User: How can a small protein cover a site where nonpolar side chains lie among charged ones, which are costly to take out of water? The target is a hydrolase from Actinomycetota, possibly a single domain of it, and the binder is a 63-residue miniprotein.

Target: MADFNVPSTALLLMDFQKSIINRFGEAGTELMPKVAAVKKAAEDVGMLVILVRVTFRSGYPEISDNNVRFSGVKTRGLLTEDDPESSFHEALVPNSAQLVVTKNRVSAFHSTSLEQLLNVREIKHLVLAGVATSGCVLSTFIDGSDRDFKISVIEDCCLDADAEITNFLMKRIFAPNATILSSKDFIAGLI

Starting binder: GADFYLNMGLHEIRDFFDFLHDEKPGDPFNDPDPENAFVIDPSMSIEENLYEAYQDFLEFRAR

Here is the predicted structure of the unmutated complex.
């Protein structure tokens, strides 16, 4: 059973936004109650919870034509700040004290305030949940590892286009370098 | 073989999955061309599927 040093641990809930979750269909819908339960349990014990979102200002000033992937986001008109579908999923409505990190690339660390927010609070341990497993979760895991954070990943609060991709990453890539937890084990480890 | 990932550093793993998103997109935000999409062949293990895509990645990187 995982035990957490709550004052030095942060839960990162990444890219659980309406339009993103909707593209995963039923798998996305089934994911969100687990994510909500994890968020509530962390908050109930006073663990730092940071919501991460990916959005762009109108006109996409943050996107370069050199970036093939994000040029596609611009061409398709996705994830603008003024689109209601860019908002956090209703299961994760932030309260007034909620810390929110907005990113414009894959990793939650890339050109954001995340590292500063973590360092000011002397966070040593990151607990990761998010979509997609092979996207922001993988990239944030790597950046967090490179910054000497201890990493845990909540495997049933991560999702990818194919469940087998999530399972491969958990078993073969994350597990040698991190603690892998279920949502139930995370919650049980808080009490 | 299907254990190809054991010799990869984490940054190469990131580059490989970035390649899968860019060249064989499974990204839910893209409207993927079915001919280019990374598609799991259920007759093979996930490791075998990824190993075949990894060969394409090596060719891409060598350019």
């Amino acid at each position: 059973m995982a035990d957490f040093n709550v004052p030095s641990t942060a839960l990162l809930l990444m890219d659980f936004q309406k339009s993103i979750i909707n593209r995963f269909g039923e798998a996305g819908t089934e994911l969100m109650p687990k994510v909500a339960a994890v968020k509530k349990a962390a908050e109930d014990v006073g663990m730092l919870v940071i919501l991460v979102r990916v959005t762009f200002r109108s006109g996409y000033p943050e996107i370069s034509d050199n970036n093939v992937r994000f040029s596609g986001v611009k061409t398709r008109g996705l994830l603008t700040e003024d689109d209601p579908e860019s908002s956090f999923h209703e299961a994760l409505v932030p309260n007034s004290a909620q810390l929110v990190v907005t990113k414009n690339r894959v990793s939650a660390f890339h050109s954001t305030s995340l590292e500063q927010l973590l360092n000011v609070r002397e966070i040593k341990h990151l607990v990761l949940a998010g979509v997609a497993t092979s996207g922001c979760v993988l990239s944030t895991f790597i950046d967090g590892s490179d910054r000497d954070f201890k990493i845990s990943v909540i495997e049933d609060c991560c999702l990818d286009a194919d469940a087998e991709i999530t399972n491969f990453l958990m078993k073969r890539i994350f597990a040698p370098n991190a603690t892998i937890l279920s949502s139930k084990d995370f919650i049980a480890g808080l009490i | 073989g299907a254990d190809f990932y054991l010799n990869m550093g984490l940054h190469e793993i990131r580059d490989f999955f970035d390649f899968l998103h860019d060249e064989k997109p499974g990204d839910p935000f893209n409207d993927p061309d079915p001919e280019n999409a990374f598609v799991i062949d259920p007759s093979m293990s996930i490791e075998e599927n990824l190993y075949e895509a990894y060969q394409d990645f090596l060719e891409f990187r060598a350019r």

Expert: It has to match both shape and charge. All structures and binding effects here are computed estimates, untested by experiment. Each round mutates the best design so far, and the contact partners named belong to the target.

User: The binder's His21 touches Arg69 and hydrogen-bonds to Ser134, Pro28 rests on Phe24, and Asn30 grazes Arg23 and Arg76. Predict how p.His21Trp, p.Pro28Trp and p.Asn30Asp affect complex formation.

Expert: It is predicted to be strongly disfavoured, with no reliable bound arrangement. Two bulky indoles may not fit, though no single mutation can be blamed.

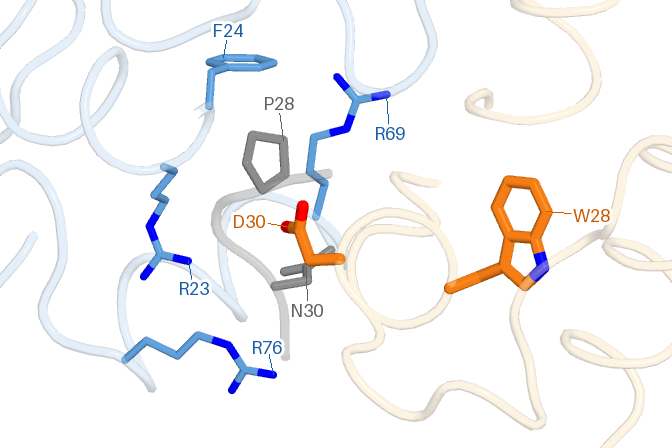
Binder p.Pro28Trp and p.Asn30Asp are overlaid on the earlier pose near Arg23, Phe24 and Arg76, with old side chains gray, new ones orange and target residues blue. Throughout, dashed lines are the polar contacts of just the one model drawn; the description keeps to bonds found in a majority of the models.

User: Arg14, in helix 1, lies against Ser139 and Ile142 and pairs with Asp143, while loop residue Asp31 touches Arg76. What is the net effect of p.Arg14Tyr and p.Asp31Glu?

Expert: A net loss in predicted binding. Tyr14 meets Leu138, Ser139 and Ile142, and Glu31 forms salt bridges with Arg23 and Arg76. These apparently fail to replace the charge pair with Asp143.

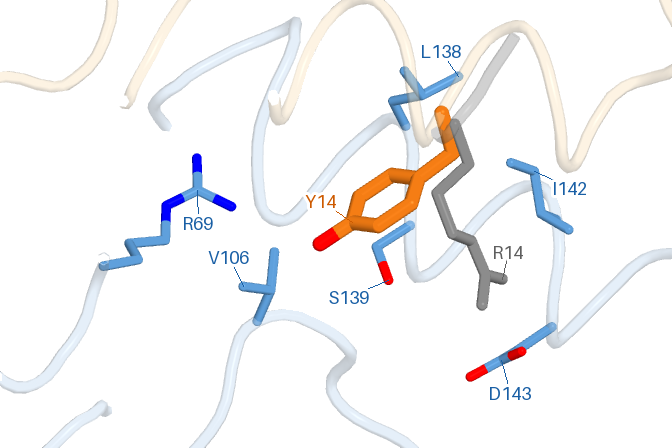
Binder p.Arg14Tyr appears with target Leu138, Ser139, Ile142 and Asp143.

User: Phe29 touches Leu79 and hydrogen-bonds through its backbone to Arg76; Glu47 touches Phe168 and pairs with Arg172. How does predicted affinity change with p.Phe29Asp and p.Glu47Val?

Expert: It falls sharply, and the binder cannot be placed reliably. Losing an aromatic contact and a salt bridge together may explain this.

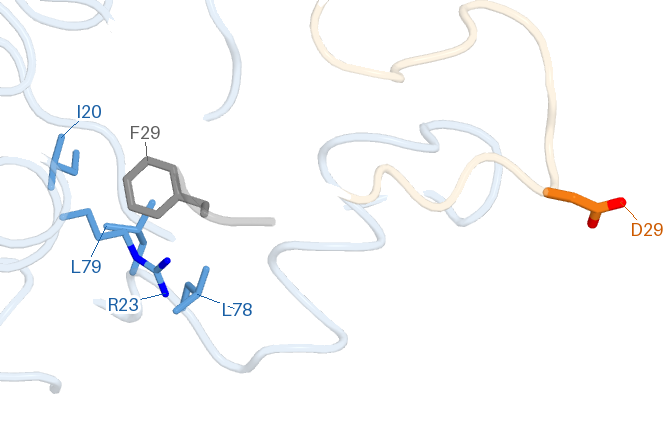
Binder p.Phe29Asp is overlaid on the earlier pose near target Ile20, Arg23, Leu78 and Leu79.

User: Ile13 contacts Ile173, and Phe38 contacts Ile165. Would p.Ile13Gln with p.Phe38Ile be a gain or a loss?

Expert: A large predicted loss, without a convincing complex. A polar amide and a smaller side chain probably cover those target isoleucines poorly.

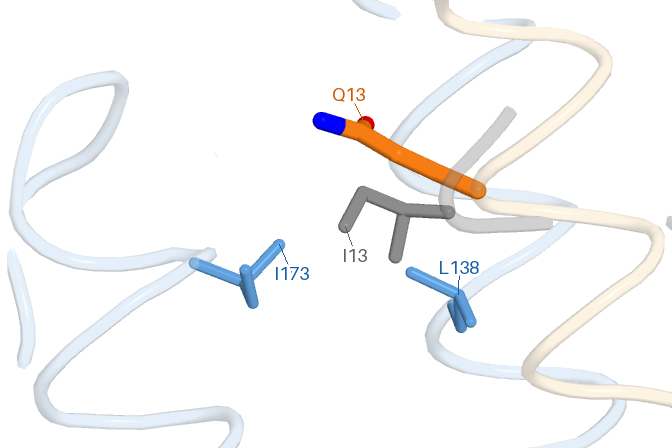
Binder p.Ile13Gln is overlaid on the earlier pose beside target Leu138 and Ile173.

User: Phe17, in helix 1, nestles among Ser134, Leu138, Ile165, Phe168 and Leu169, while Phe29 meets Arg76 and Leu79. Would p.Phe17Arg and p.Phe29Tyr leave binding unaffected?

Expert: No, predicted binding drops steeply, leaving no dependable structure. Burying arginine's charge in a mostly nonpolar pocket is a likely cost, though the tyrosine may contribute.

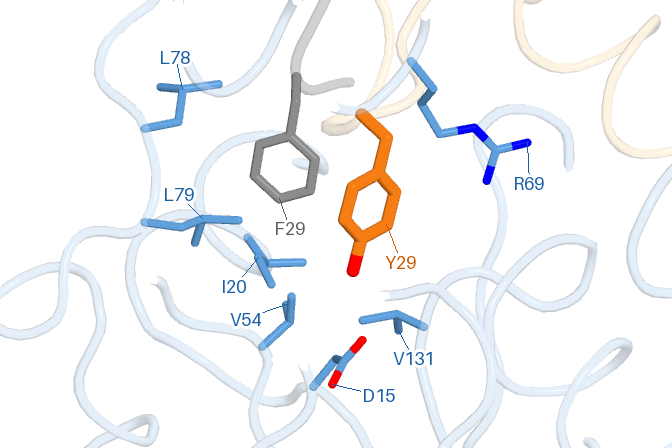
Binder p.Phe29Tyr is overlaid on the earlier pose near target Ile20, Leu78 and Leu79.

User: Asp18 pairs with Arg69, loop residue Gly26 has no lasting partner, and Ile46 in helix 2 touches Glu164 and Phe168. What do p.Asp18Asn, p.Gly26Leu and p.Ile46Val do to complex formation?

Expert: It is predicted to be favoured, and all three carry forward. Asn18 hydrogen-bonds to Arg69, Leu26 reaches Ala161, and Val46 keeps the same partners. The binder's Asp22 also gains Val68, while Phe17 loses Ile165. New packing at position 26 plausibly helps, but its share is not isolated.

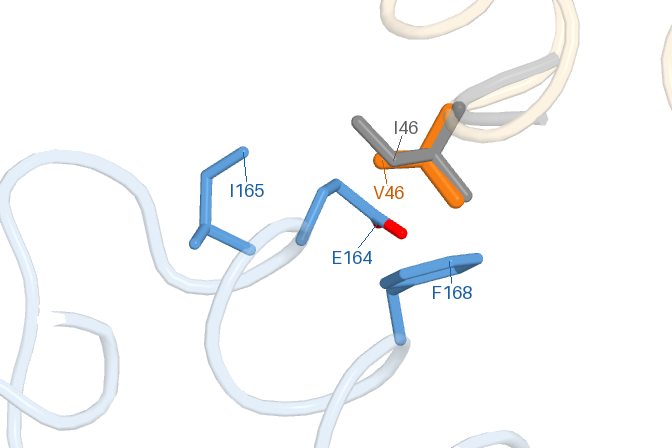
Binder p.Ile46Val appears with target Glu164, Ile165 and Phe168.

User: With Phe17 in its pocket, Asn18 on Arg69 and Leu26 on Ala161, what is the net effect of p.Phe17Asn, p.Asn18Gln and p.Leu26Arg?

Expert: A large net loss in modelled binding, with no trustworthy placement. Exchanging two hydrophobic side chains for polar ones probably sacrifices packing.

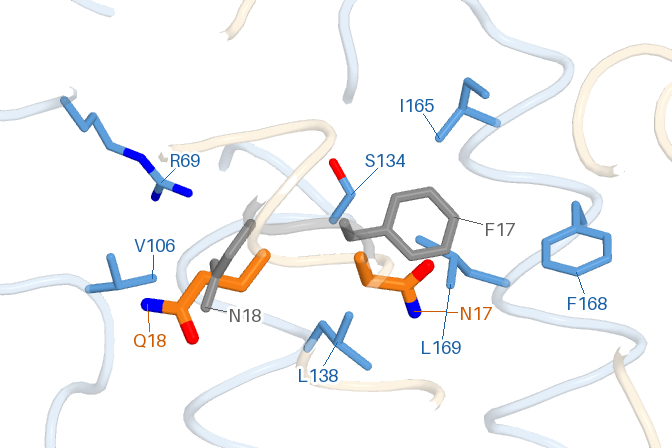
Binder p.Phe17Asn and p.Asn18Gln are overlaid on the earlier pose near target Arg69, Leu138 and Phe168.

User: His11 touches Ile142 and hydrogen-bonds to Asp146, and His21 bonds to Ser134. Phe29 now contacts Ser19, Ile20, Arg23, Leu78 and Leu79. Describe predicted affinity after p.His11Arg, p.His21Phe and p.Phe29Asp.

Expert: It falls greatly, and no clear complex emerges. Phenylalanine cannot make histidine's hydrogen bond and aspartate suits leucines poorly, so either could contribute.

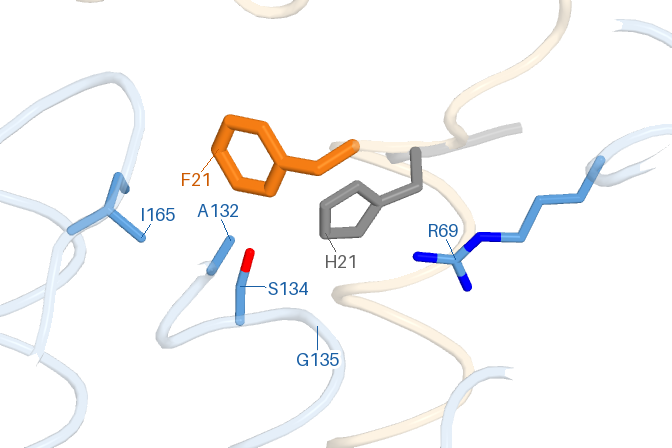
Binder p.His21Phe appears with target Arg69, Ser134 and Gly135.

User: Leu26 touches Ala161, and Val46 touches Glu164 and Phe168. Are p.Leu26Tyr and p.Val46Ile a gain or a loss?

Expert: A predicted gain, and both carry forward. Tyr26 covers Ala161 and Ile165 and hydrogen-bonds to Ser134, while the restored Ile46 keeps its partners. Elsewhere in the binder, Ile40 replaces Phe38 against Ile165, Asp31 settles against Arg76, and Asp27 nears the like-charged Asp160. Tyrosine's ring and hydroxyl seem suited to this mixed surface, although isoleucine may also help.

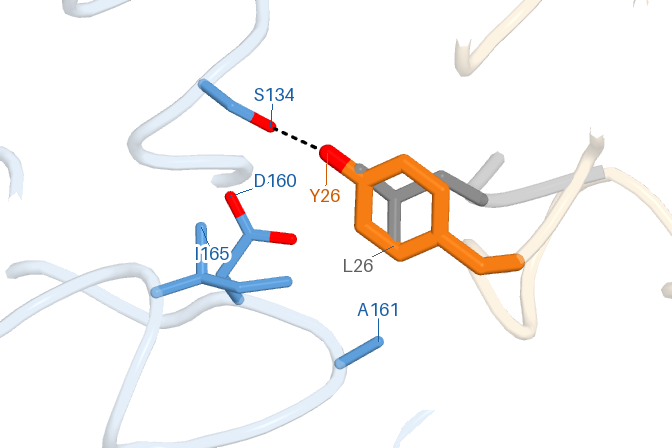
Binder p.Leu26Tyr appears with target Ser134, Asp160, Ala161 and Ile165.

User: Arg14 pairs with Asp143, Phe17 fills its pocket, and Ile46 meets Glu164 and Phe168. What is the net effect of p.Arg14Gln, p.Phe17Met and p.Ile46Leu?

Expert: A heavy net loss in predicted binding, with the binder's position uncertain. Removing both a salt bridge and a rigid ring is the likely reason.

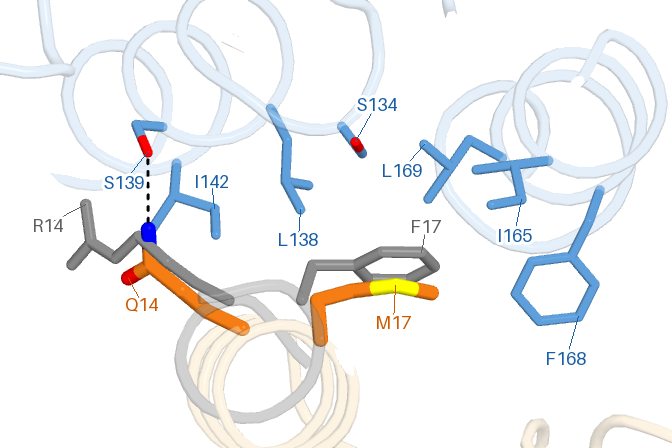
Binder p.Phe17Met and p.Arg14Gln appear with target Leu138, Ile142 and Phe168.

User: Ile13 now touches Leu138 and Ile173, and loop residue Ile40 touches Asp162 and Ile165. How does predicted affinity respond to p.Ile13Leu and p.Ile40Thr?

Expert: It falls. Leu13 keeps only Ile173, Thr40 just brushes Asp162, and Pro28 loses Ala161. The binder's Phe17 and Leu50 pick up Ile165, apparently too little to offset the looser packing.

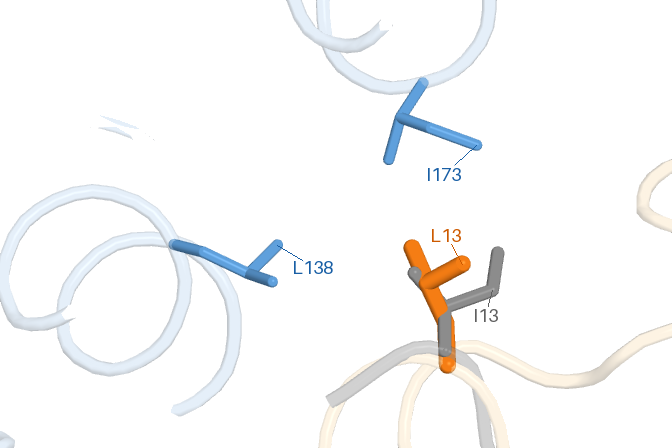
Binder p.Ile13Leu appears with target Leu138 and Ile173.

User: Arg14 pairs with Asp143, Tyr26 bonds to Ser134, and Ile46 rests against Glu164 and Phe168. Would p.Arg14Ser, p.Tyr26Ser and p.Ile46Tyr bring a gain or a loss?

Expert: A large predicted loss, with no credible docking. The serines are probably too short to keep those contacts, and tyrosine may crowd helix 2 against the target.

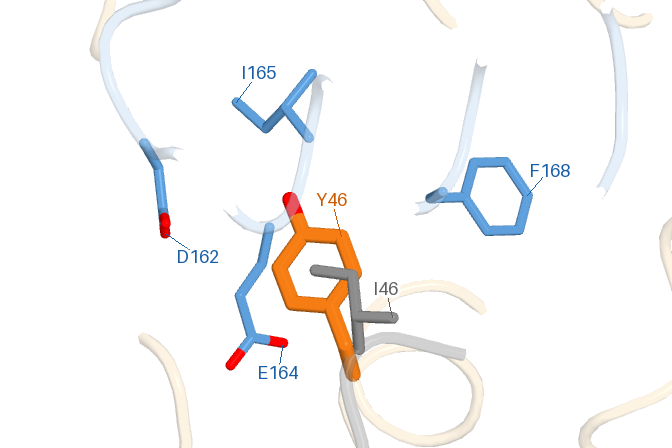
Binder p.Ile46Tyr appears with target Glu164, Ile165 and Phe168.

User: Leu10, in helix 1, lies on Phe141 and Ile142, while Asn30 skims Arg69 and Arg76. Is binding unaffected by p.Leu10Phe and p.Asn30Trp?

Expert: No, it is predicted to drop. Phe10 adds Ser145 and Asn177, and Trp30 reaches Arg69, Phe70, Val73 and Leu79, with a backbone hydrogen bond to Arg76. However, the binder's His11, Arg14 and Pro28 lose packing against Ile142, Ser139 and Phe24, respectively. The larger rings may gain contacts by displacing their neighbours.

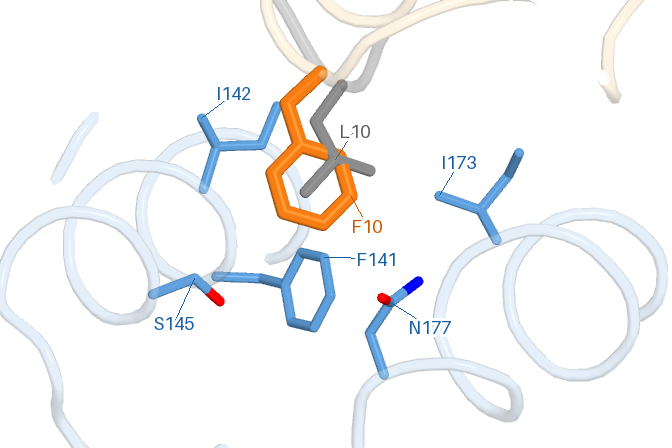
Binder p.Leu10Phe appears with target Phe141, Ile142, Ser145 and Asn177.

User: Ile13 contacts Leu138 and Ile173, and Arg14 contacts Ser139, Ile142 and Asp143. Predict complex formation with p.Ile13Leu and p.Arg14Trp.

Expert: It is predicted to be strongly disfavoured, with no settled geometry. Tryptophan adds bulk and cannot pair with Asp143, which may compound a poorer fit at position 13.

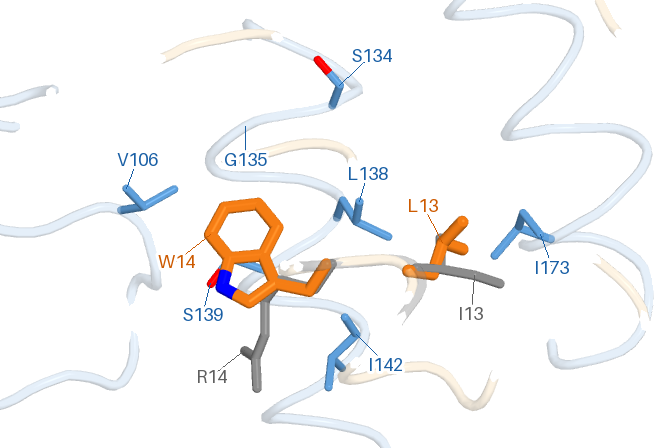
Binder p.Arg14Trp and p.Ile13Leu appear with target Leu138, Ser139, Ile142 and Ile173.

User: Ile13 has those same partners, and Phe29 sits by Ile20, Leu78 and Leu79, its backbone now bonded to Arg23. What happens to predicted affinity with p.Ile13Leu and p.Phe29Tyr?

Expert: It falls. Leu13 again loses Leu138, and Tyr29 makes no persistent contact. The added hydroxyl may be hard to accommodate in that largely nonpolar patch.

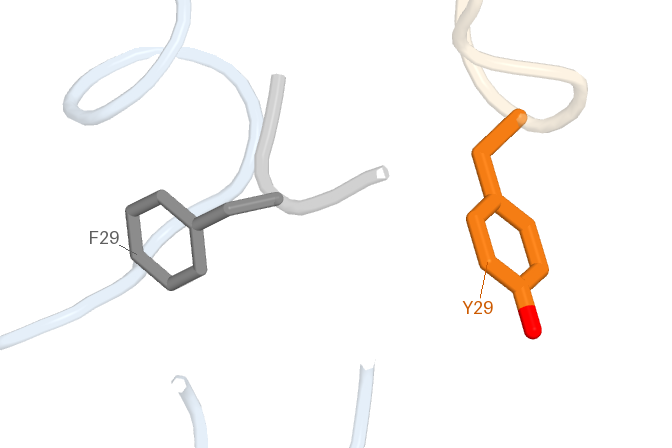
Binder p.Phe29Tyr is shown with the earlier binder laid onto the new pose.

User: In the loop, Asp27 sits near Asp160, and Asn30 lightly touches Arg69 and Arg76. Are p.Asp27Glu and p.Asn30Asp a gain or a loss?

Expert: A large predicted loss, with no well-defined complex. Extra negative charge might disturb the loop, but these sparse contacts do not explain so large an effect.

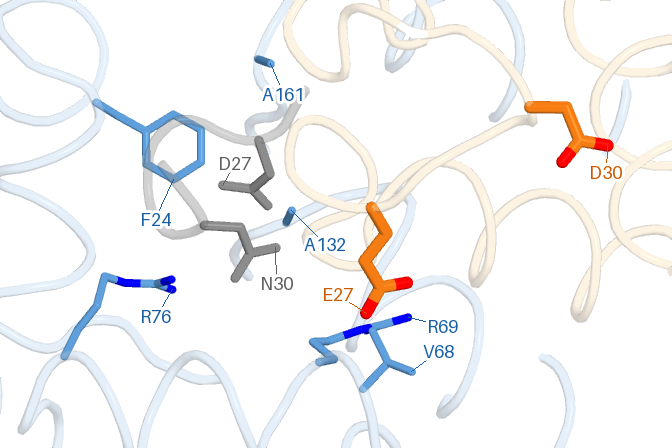
Binder p.Asp27Glu and p.Asn30Asp are overlaid on the earlier pose near target Arg69, Arg76 and Ala161.

User: Phe17 contacts Ser134, Leu138, Phe168 and Leu169, and Asp27 remains near Asp160. Would p.Phe17Trp and p.Asp27Tyr leave binding unchanged?

Expert: No, predicted binding drops sharply, and the binder finds no reliable position. Tryptophan may overfill the pocket, or tyrosine may upset the loop despite removing a repulsion.

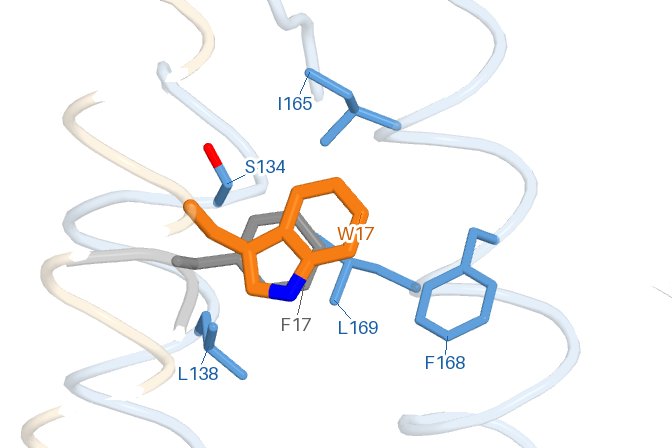
Binder p.Phe17Trp appears with target Ser134, Leu138, Phe168 and Leu169.

User: Which design comes out best overall?

Expert: The design from round nine, predicted to bind far better than the start, with a confidently modelled interface. Its net mutations are p.Asp18Asn and p.Gly26Tyr.

Final binder: GADFYLNMGLHEIRDFFNFLHDEKPYDPFNDPDPENAFVIDPSMSIEENLYEAYQDFLEFRAR

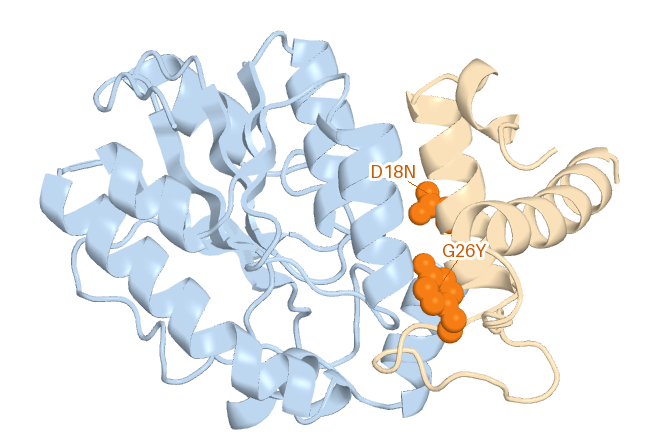
The final complex shows the target in pale blue and the binder in pale orange, with side chains that differ from the start as orange spheres.

User: What does this target want from a binder?

Expert: The predictions favour closely fitted nonpolar side chains on helix 1: Leu10 against Phe141 and Ile142, Ile13 against Leu138 and Ile173, and Phe17 among Leu138, Phe168 and Leu169. Around them go matched polar groups: positive Arg14 for Asp143, His11 for Asp146, His21 for Ser134, and Asn18 and Asp22 for Arg69.

In the loop, they favour Tyr26 for packing and hydrogen bonding, Phe29 against Leu78 and Leu79, acidic Asp31 by Arg23 and Arg76, and Ile40 on Ile165. The binder's Tyr5, Ile46, Glu47 and Leu50 cover Phe168, with Tyr5 and Glu47 also engaging Arg172.

They argue against removing the charge at binder position 14, replacing Phe17 or Phe29, swapping Ile13 even for leucine, or adding bulk merely to gain contacts. Because the mutations come in groups, each preference remains an inference.